The target is an H-type lectin domain-containing protein from a Pseudomonadota bacterium.

Target sequence: MTRVRASATTTALAASLVVKADRGTLYGLTGYNNRSSSQFIQIHDASSLPADAAVPTIVFQVPATSPFSLDYNEGREFQVGIVVSNSSTAATKTIGSADCWFDVQYI

Starting nanobody (VHH) binder, numbered sequentially rather than by an antibody scheme: QVQLVESGGGLVQVGGSLRLSCVVSGSISSLLTMGWYRQAPGKRREMVADIIFGGRAYYAGSVKGRFTISRDNAKKTSYLQMNNVKPEDTGVYYCRLISARDYWGQGTQVTVSS

Predicted starting complex, target first:
């Protein structure tokens, strides 16, 4: 990879961010769960925010009022696109309130 | 205090098979996304495979069709089944628990010999 990485970031509290609407490579995700309870952060291989019940590609839990950071130094490929979201459930997407910050490095 | 312990590494002949295990212990509430990475001497650590709680897996192109990642949620264990191994599969294999902060195992050496 010899090109400059791109950034996508939220400009307000959000429930999701369409990082890239086409296949791409994830290098980093940082953010903050501003909710007063824990919730799940999901990454979807999709070109737009998928409907609830979608099975995510990556999922992890974030405690209340806590930051999170995920690093893929060598890149993690996504075949359709890159979308991040919060969720109240782990196994499938159940979109939450606009209560997260997302900052994503990708190509 | 979360610990990830790999096992199953060792010497294997080209074309052979080896199964790696990673057991997670300590106070963590859920094991949602687990992964396997590897590092050969003088090279960067690279992703091999990852798997979410429900079983969906992704593989690096270099191992697709030869390696299988799986998990036993009751045992808090991830497995990497390595089949038809090649010399380029030699390296230290690390398991990873993806969470709000990353957790890594100590690594287990796999050496592919002819």
């Amino acid at each position: 990879m010899t090109r400059v990485r791109a950034s996508a970031t939220t400009t307000a509290l959000a429930a999701s961010l369409v990082v890239k609407a086409d296949r791409g490579t994830l290098y980093g995700l940082t953010g903050y769960n501003n909710r007063s309870s824990s919730q799940f952060i999901q990454i979807h291989d999709a070109s737009s925010l998928p409907a609830d019940a979608a099975v995510p590609t990556i999922v992890f839990q974030v405690p209340a009022t806590s930051p999170f950071s995920l690093d893929y130094n060598e890149g993690r490929e996504f075949q359709v696109g890159i979308v991040v979201s919060n969720s109240s459930t782990a196994a499938t997407k159940t979109i939450g309130s606009a209560d997260c910050w997302f900052d994503v490095q990708y190509i | 205090q979360v610990q990830l312990v790999e096992s199953g590494g060792g010497l294997v002949q080209v074309g052979g098979s080896l199964r790696l295990s990673c057991v997670v212990s300590g106070s963590i509430s859920s094991l949602l996304t687990m992964g396997w990475y590897r590092q050969a001497p003088g090279k960067r650590r690279e992703m091999v495979a990852d798997i979410i709680f429900g079983g969906r897996a992704y593989y690096a192109g270099s191992v697709k069709g030869r390696f299988t990642i799986s998990r036993d949620n009751a045992k808090k264990t991830s497995y990497l089944q390595m089949n038809n191994v090649k010399p380029e599969d030699t390296g230290v294999y690390y398991c990873r628990l993806i969470s709000a902060r990353d957790y890594w195992g100590q690594g287990t050496q796999v050496t592919v010999s002819s």

All structures and outcomes here are computed, so "stronger" and "weaker" describe predictions, not measured affinities.

## Variant 1: Arg56

Changing the binder's Arg56 to Glu, in CDR2, makes predicted binding much weaker. The arginine rests against target Val55 and hydrogen-bonds to its backbone, whereas the variant cannot be placed reliably on the target. Glutamate is shorter and cannot donate that hydrogen bond, which may explain the loss. The starting design remains the parent sequence.

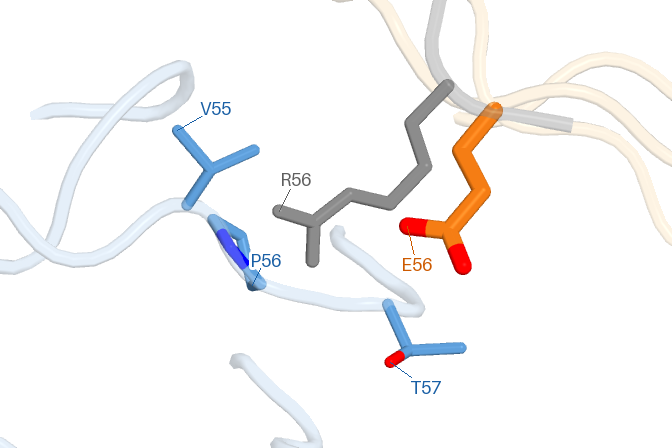
Arg56 to Glu beside target Val55, Pro56 and Thr57, with the old side chain gray, the new one orange and target residues blue. Here and below, any dashes link polar atoms that lie close in one sampled model; the text follows the consensus of the predictions, so the two can differ.

## Variant 2: Ile52

Ile52 to Asp, also in CDR2, is predicted to be strongly deleterious. Isoleucine lies against target Ile58 and Val59; with aspartate, no convincing binding mode emerges. Burying a charge against these nonpolar side chains is probably costly, and the edit is dropped.

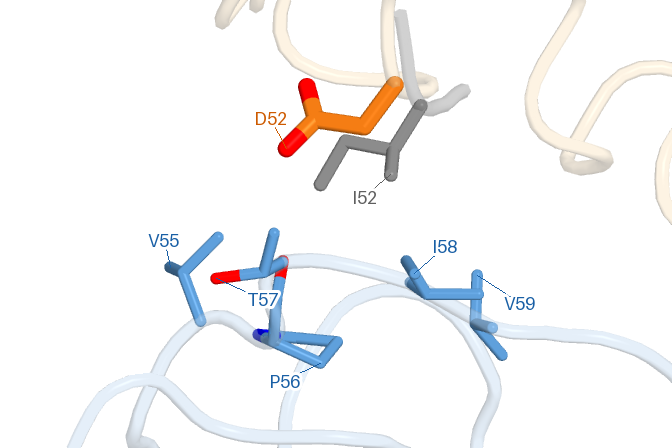
Ile52 to Asp, with the target stretch from Val55 to Val59.

## Variant 3: Ser29 and Gly54

With Ser29 to Leu in CDR1 and Gly54 to Thr in CDR2, computed binding goes up. Serine only grazes target Gln61, while leucine settles against both Gln61 and Pro63. Threonine reaches target Ala91, where glycine has no stable partner.

The added surface seems to outweigh lost packing between binder Arg56 and target Val55, and between binder Ile98 and target Phe60. Neither edit can be credited alone, and both enter the parent sequence.

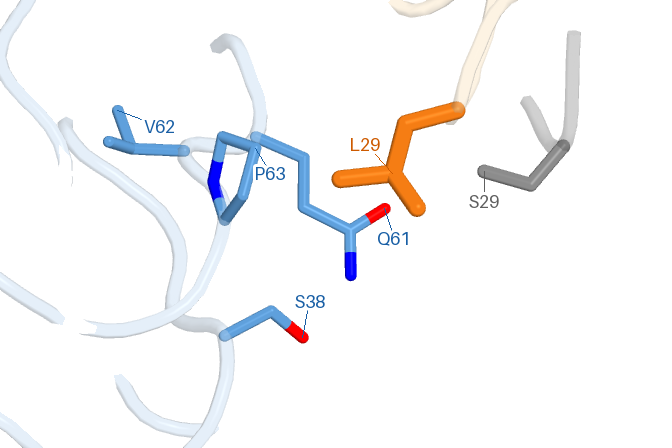
Ser29 to Leu near target Gln61, Val62 and Pro63.

## Variant 4: Leu29 and Ser30

Pairing Leu29 to Arg with Ser30 to Leu in CDR1 is predicted to be neutral. Position 29 loses its hold on target Gln61 and Pro63, and position 30 trades a hydrogen bond to Gln61 for packing. Elsewhere, binder Tyr58 meets target Glu77, while binder Arg44 nears the like charge of target Arg5. Gains and losses may cancel, and the parent sequence stays.

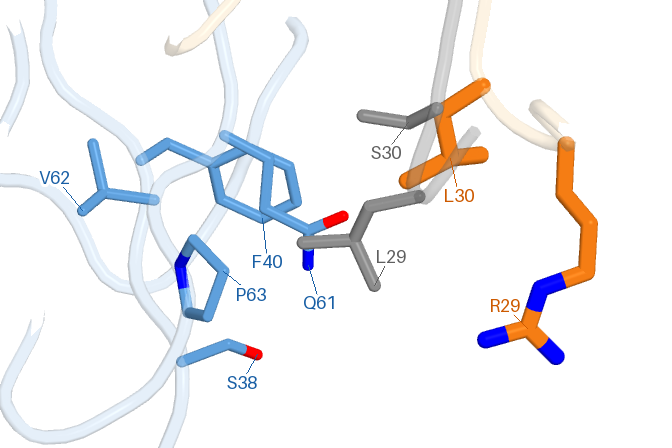
Leu29 to Arg and Ser30 to Leu, with target Phe40, Gln61 and Pro63.

## Variant 5: Phe53 and Thr54

Phe53 to Leu and Thr54 to Pro, both in CDR2, together weaken predicted binding and are discarded. The phenyl ring covers target Val59, Ala90 and Ala91, but leucine here finds no lasting contact. Proline still touches Ala91, and a few contacts form elsewhere. Either the smaller side chain or proline's constraint on the loop could be responsible.

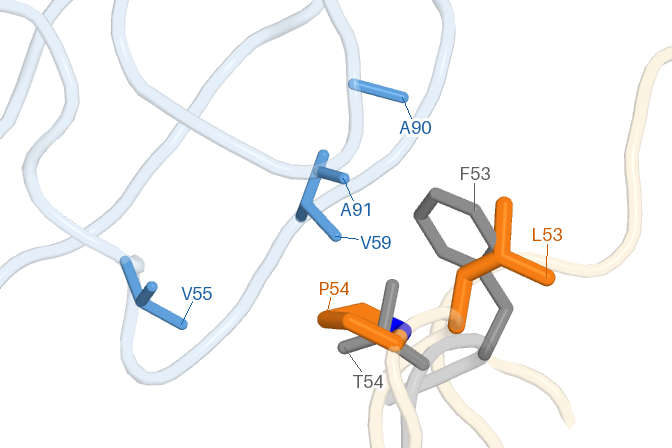
Phe53 to Leu and Thr54 to Pro, with target Val59, Ala90 and Ala91.

## Variant 6: Ile98

Ile98 to Ser, in CDR3, sends computed binding sharply down. Isoleucine leans on target Leu70, and without it the complex has no dependable predicted arrangement. Serine is probably too small and polar to fill this hydrophobic spot, so Ile98 stays.

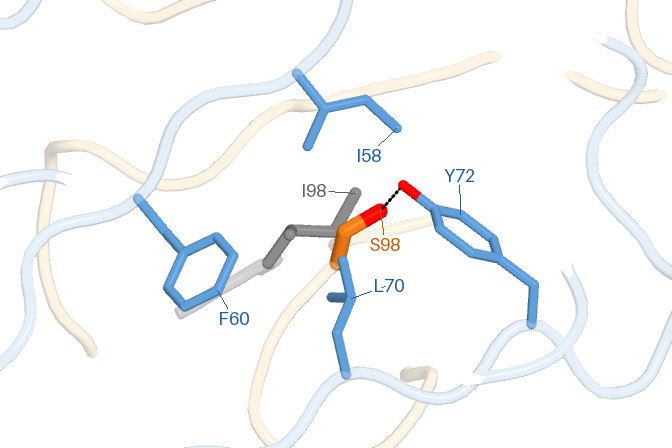
Ile98 to Ser among target Ile58, Phe60, Leu70 and Tyr72.

## Variant 7: Asp102

After the CDR3 edit Asp102 to Ser, predicted binding is stronger. Aspartate skims target Ser69, Leu70 and Asp71; serine skims only the first two. No contact is gained, and binder Ile52 loses its packing on target Ile58, so the benefit may come from removing a negative charge near Asp71. Ser102 joins the parent sequence.

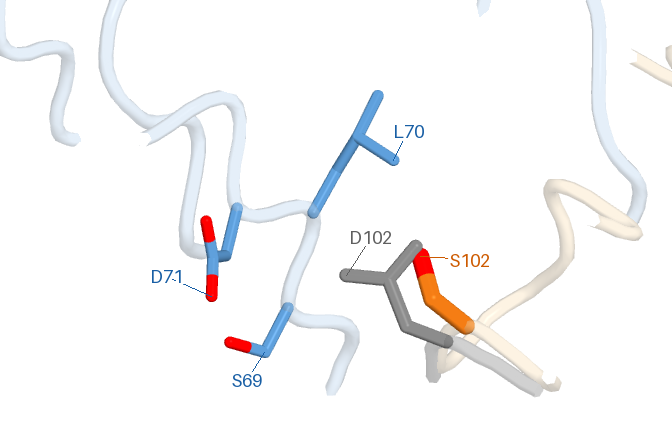
Asp102 to Ser beside target Ser69, Leu70 and Asp71.

## Variant 8: Phe53 and Arg101

Combining Phe53 to Thr in CDR2 with Arg101 to Gly in CDR3 makes predicted binding far weaker. Threonine gives up the ring's contacts with target Val59, Ala90 and Ala91. Position 101 brushes target Ser69 either way, though glycine could loosen the loop, and binder Ala100 parts from target Phe68. The two effects cannot be separated, and neither edit is kept.

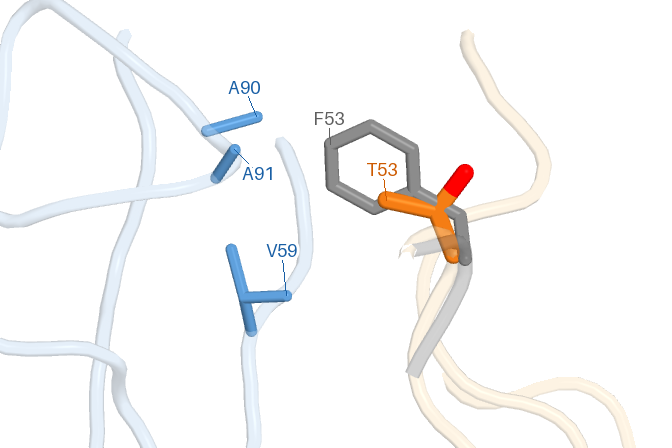
Phe53 to Thr, with target Val59, Ala90 and Ala91.

## Variant 9: Phe53

On its own, Phe53 to Leu is predicted to be neutral and is not adopted. Leucine retains target Ala90 and Ala91 but misses Val59, while binder Leu32 picks up target Gln61 and Ala90. An aromatic ring thus seems dispensable. This points to the proline, or the pairing, as the trouble in variant 5, although the parent sequence has since changed.

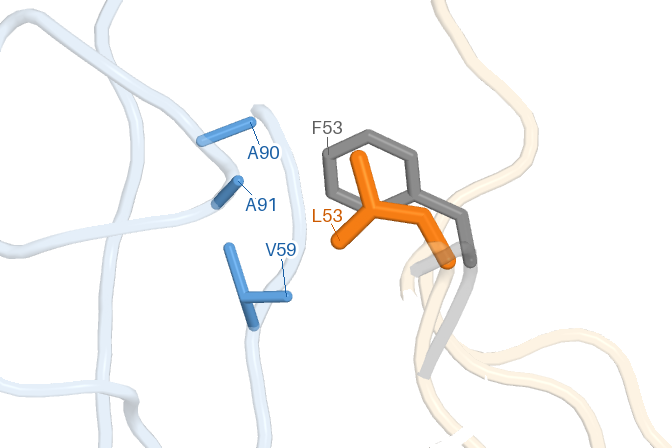
Phe53 to Leu facing target Val59, Ala90 and Ala91.

## Variant 10: Arg101

Arg101 to Thr leaves computed binding about level. Both side chains make only glancing contact with target Ser69, suggesting that arginine's length and charge contribute little. The parent sequence keeps Arg101.

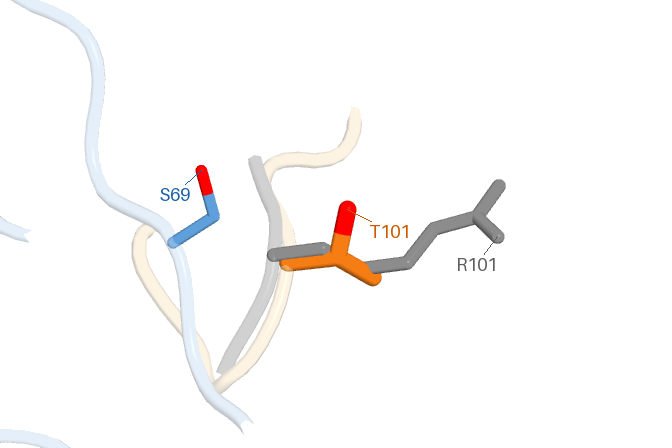
Arg101 to Thr next to target Ser69.

## Variant 11: Leu31

The CDR1 edit Leu31 to Ile is predicted to be beneficial. Neither residue touches the target consistently, so direct contacts do not explain the gain. Binder Leu32 gains packing on target Ala90, as does framework Arg44 on target Glu74, while binder Ala100 loses target Phe68. Isoleucine branches closer to the backbone and may subtly reshape the loop. The edit is carried forward.

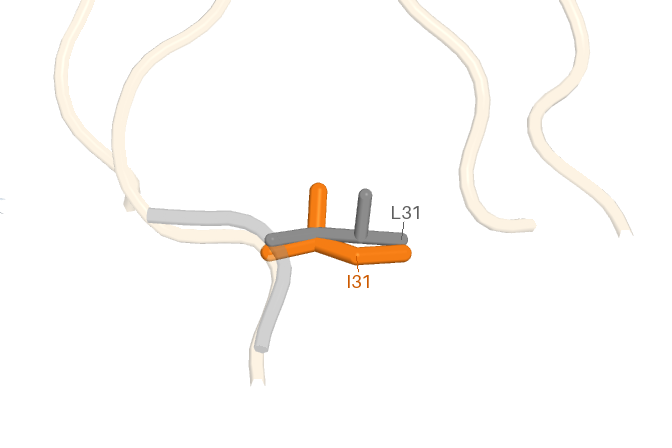
Leu31 to Ile, with no target residue close enough to be drawn.

## Variant 12: Arg101

With Arg101 to Ile, predicted binding is essentially unchanged. Isoleucine, like arginine, merely grazes target Ser69, so its hydrophobic surface has little to cover. New packing of binder Arg56 on target Pro56 and binder Tyr58 on target Glu77 brings no clear benefit, and the edit is set aside.

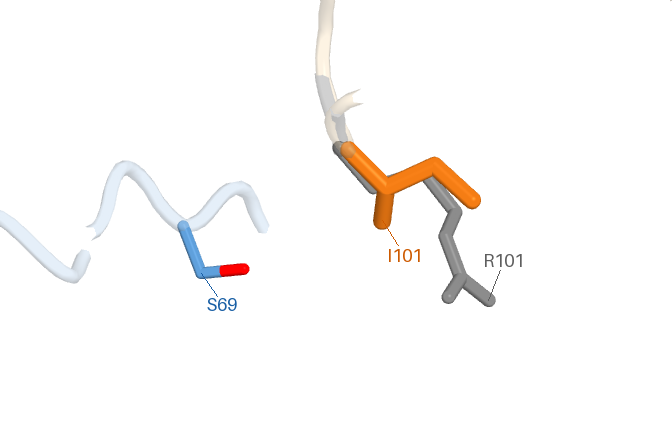
Arg101 to Ile next to target Ser69.

## Variant 13: Leu32

Shortening Leu32 to Val in CDR1 drives computed binding far down. Leucine spans target Phe40, Val59, Phe60 and Ala90, whereas valine scarcely reaches Val59. The loop appears to rearrange: binder Ile31 takes over Phe40 and Ala90 and forms a backbone hydrogen bond with target Gln61, while binder Ser30 loses its grip on Gln61. This substitute arrangement seems insufficient, and Leu32 stays.

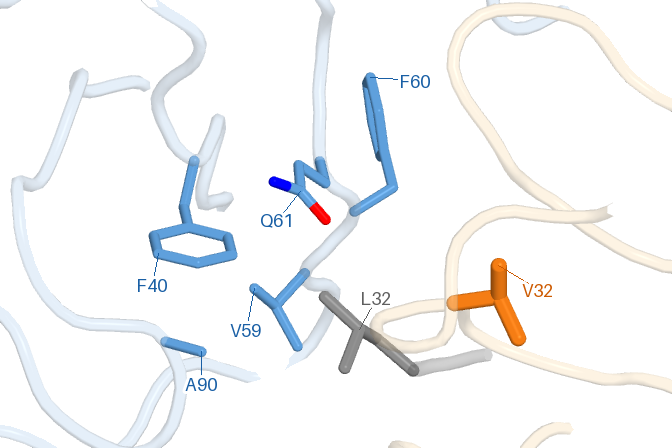
Leu32 to Val among target Phe40, Val59, Phe60, Gln61 and Ala90.

## Variant 14: Leu32

Leu32 to Gln is predicted to be deleterious, though less severely than valine. Glutamine only brushes target Val59 and Phe60. Binder Ile31 and Ser30 shift their contacts as before, and binder Arg56 loses its hydrogen bond to target Val55. Valine is nonpolar but short, and glutamine long but polar, so the site probably needs both reach and hydrophobicity. The edit is dropped.

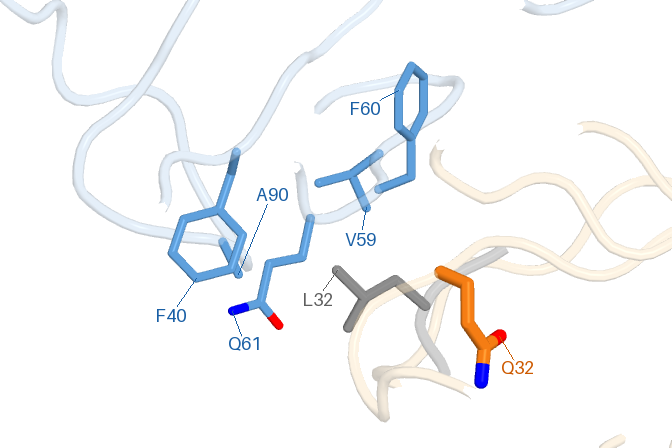
Leu32 to Gln among target Phe40, Val59, Phe60, Gln61 and Ala90.

## Variant 15: Phe53

Phe53 to Leu, now in a parent sequence carrying Ile31, again leaves predicted binding about the same. Leucine holds target Ala90 and Ala91 without Val59, and binder Leu32 adds contact with target Gln61. Covering the two alanines may be enough, but Phe53 is retained.

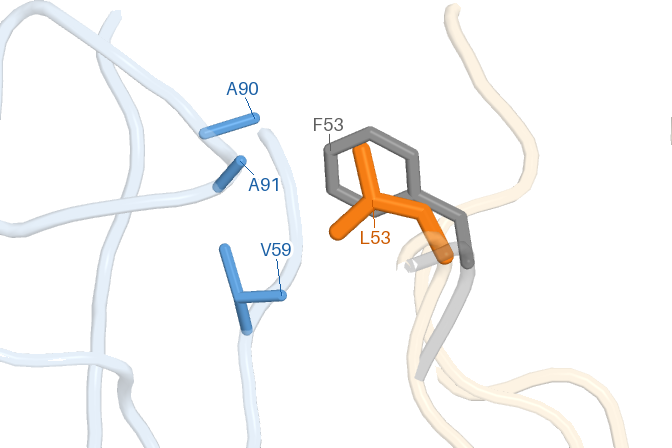
Phe53 to Leu beside target Val59, Ala90 and Ala91.

## Variant 16: Arg101

Arg101 to Gln is predicted to be neutral and is not kept. The faint contact with target Ser69 persists. In the binder's framework, Tyr37 and Arg45 replace Arg44 against target Glu74, with Arg45 supplying the salt bridge. That acidic side chain can apparently accept either arginine.

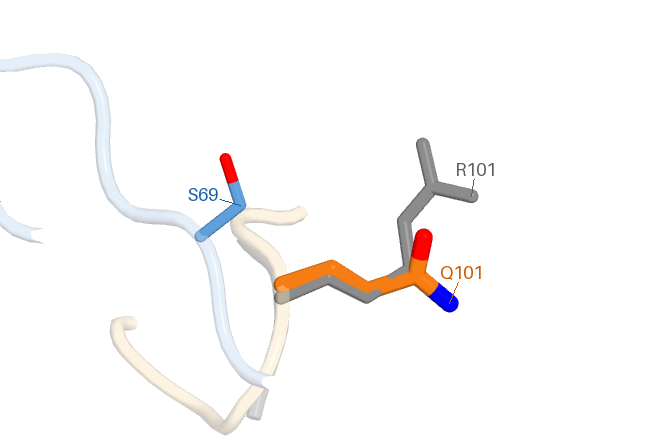
Arg101 to Gln next to target Ser69.

## Variant 17: Ser102

Enlarging Ser102 to Tyr makes predicted binding much weaker. Light contacts with target Ser69 and Leu70 give way to a marginal one with Asp71, and binder Ile98 loses target Phe60. The framework exchange at target Glu74 recurs, but was tolerated in variant 16. More likely the bulky ring disturbs how CDR3 sits, and serine stays.

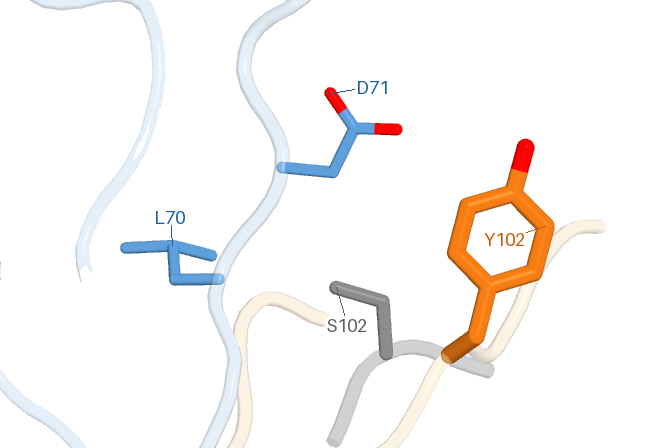
Ser102 to Tyr near target Leu70 and Asp71.

## Variant 18: Leu32 and Asp50

When Leu32 to Gln is joined by Asp50 to Tyr in CDR2, computed binding falls steeply. No trustworthy pose remains. The edits remove both leucine's hydrophobic side chain and the charge that pairs with target Arg76. Since Gln32 alone does less harm, Tyr50 probably adds damage, perhaps through its bulk or the lost salt bridge. Both are discarded.

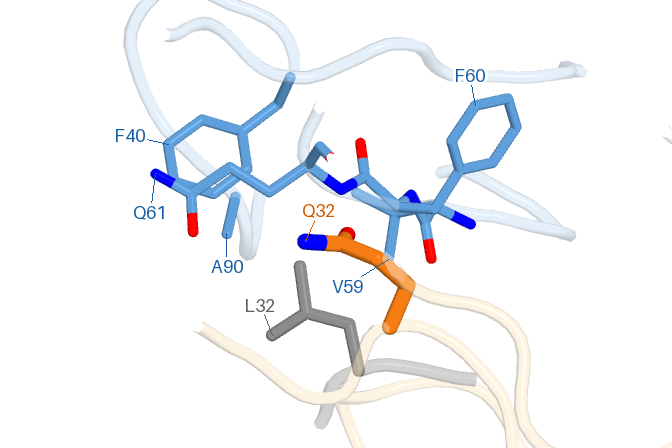
Leu32 to Gln, laid onto the parent sequence's pose, with target Phe40, Val59, Phe60 and Ala90.

## Variant 19: Ile98

Ile98 to Asn lowers computed binding. Asparagine keeps target Leu70 and hydrogen-bonds to target Tyr72, but loses Phe60; the salt bridge from binder Arg44 to target Glu74 also disappears. One new polar bond apparently cannot repay these losses, though asparagine may fill the site better than serine does. The parent sequence is unchanged.

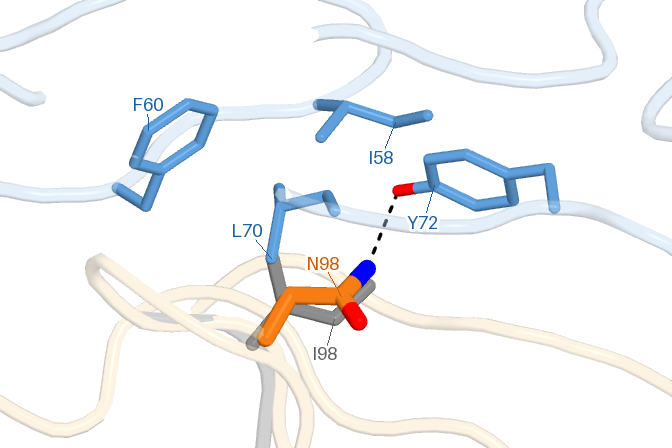
Ile98 to Asn among target Ile58, Phe60, Leu70 and Tyr72.

## The final design

The best design carries Ser29 to Leu, Leu31 to Ile, Gly54 to Thr and Asp102 to Ser. Its predicted binding is much stronger than that of the starting design, and its interface is modelled with confidence.

Final sequence: QVQLVESGGGLVQVGGSLRLSCVVSGSILSILTMGWYRQAPGKRREMVADIIFTGRAYYAGSVKGRFTISRDNAKKTSYLQMNNVKPEDTGVYYCRLISARSYWGQGTQVTVSS

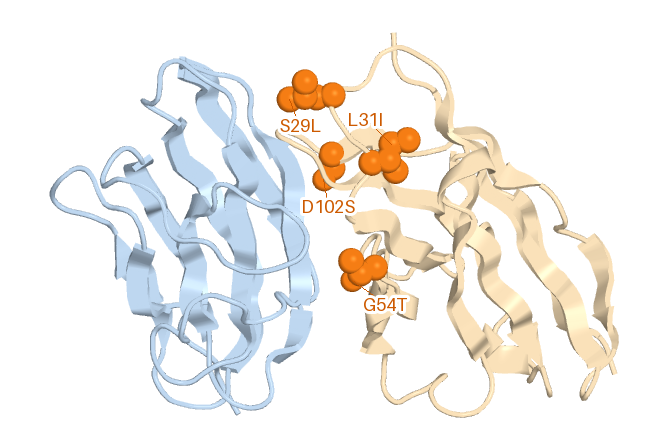
The final complex, with the target pale blue, the binder pale orange and side chains that differ from the start as orange spheres.

## What this target wants

The predictions favor sizeable hydrophobic side chains against the target's strands: binder Leu32 on Phe40, Val59 and Phe60, binder Ile52 on Ile58 and Val59, and binder Ile98 on Phe60 and Leu70. Position 53 takes Phe or Leu over target Ala90 and Ala91. Binder Leu29 and Thr54, favored as a pair, extend this surface, and Ile31 seems to help indirectly.

Around that core, the modelled interface pairs binder Arg56 with the backbone of target Val55, binder Asp50 with target Arg76, and a framework arginine with target Glu74. Small, uncharged serine is preferred at binder position 102, while 101 accepts Arg, Thr, Ile or Gln.

The predictions argue against shorter or polar residues at binder positions 32 and 98, negative charge at 52, 56 or 102, and a bulky ring at 102. Tyr50, Thr53, Pro54 and Gly101 also merit caution, although each appears only alongside another edit.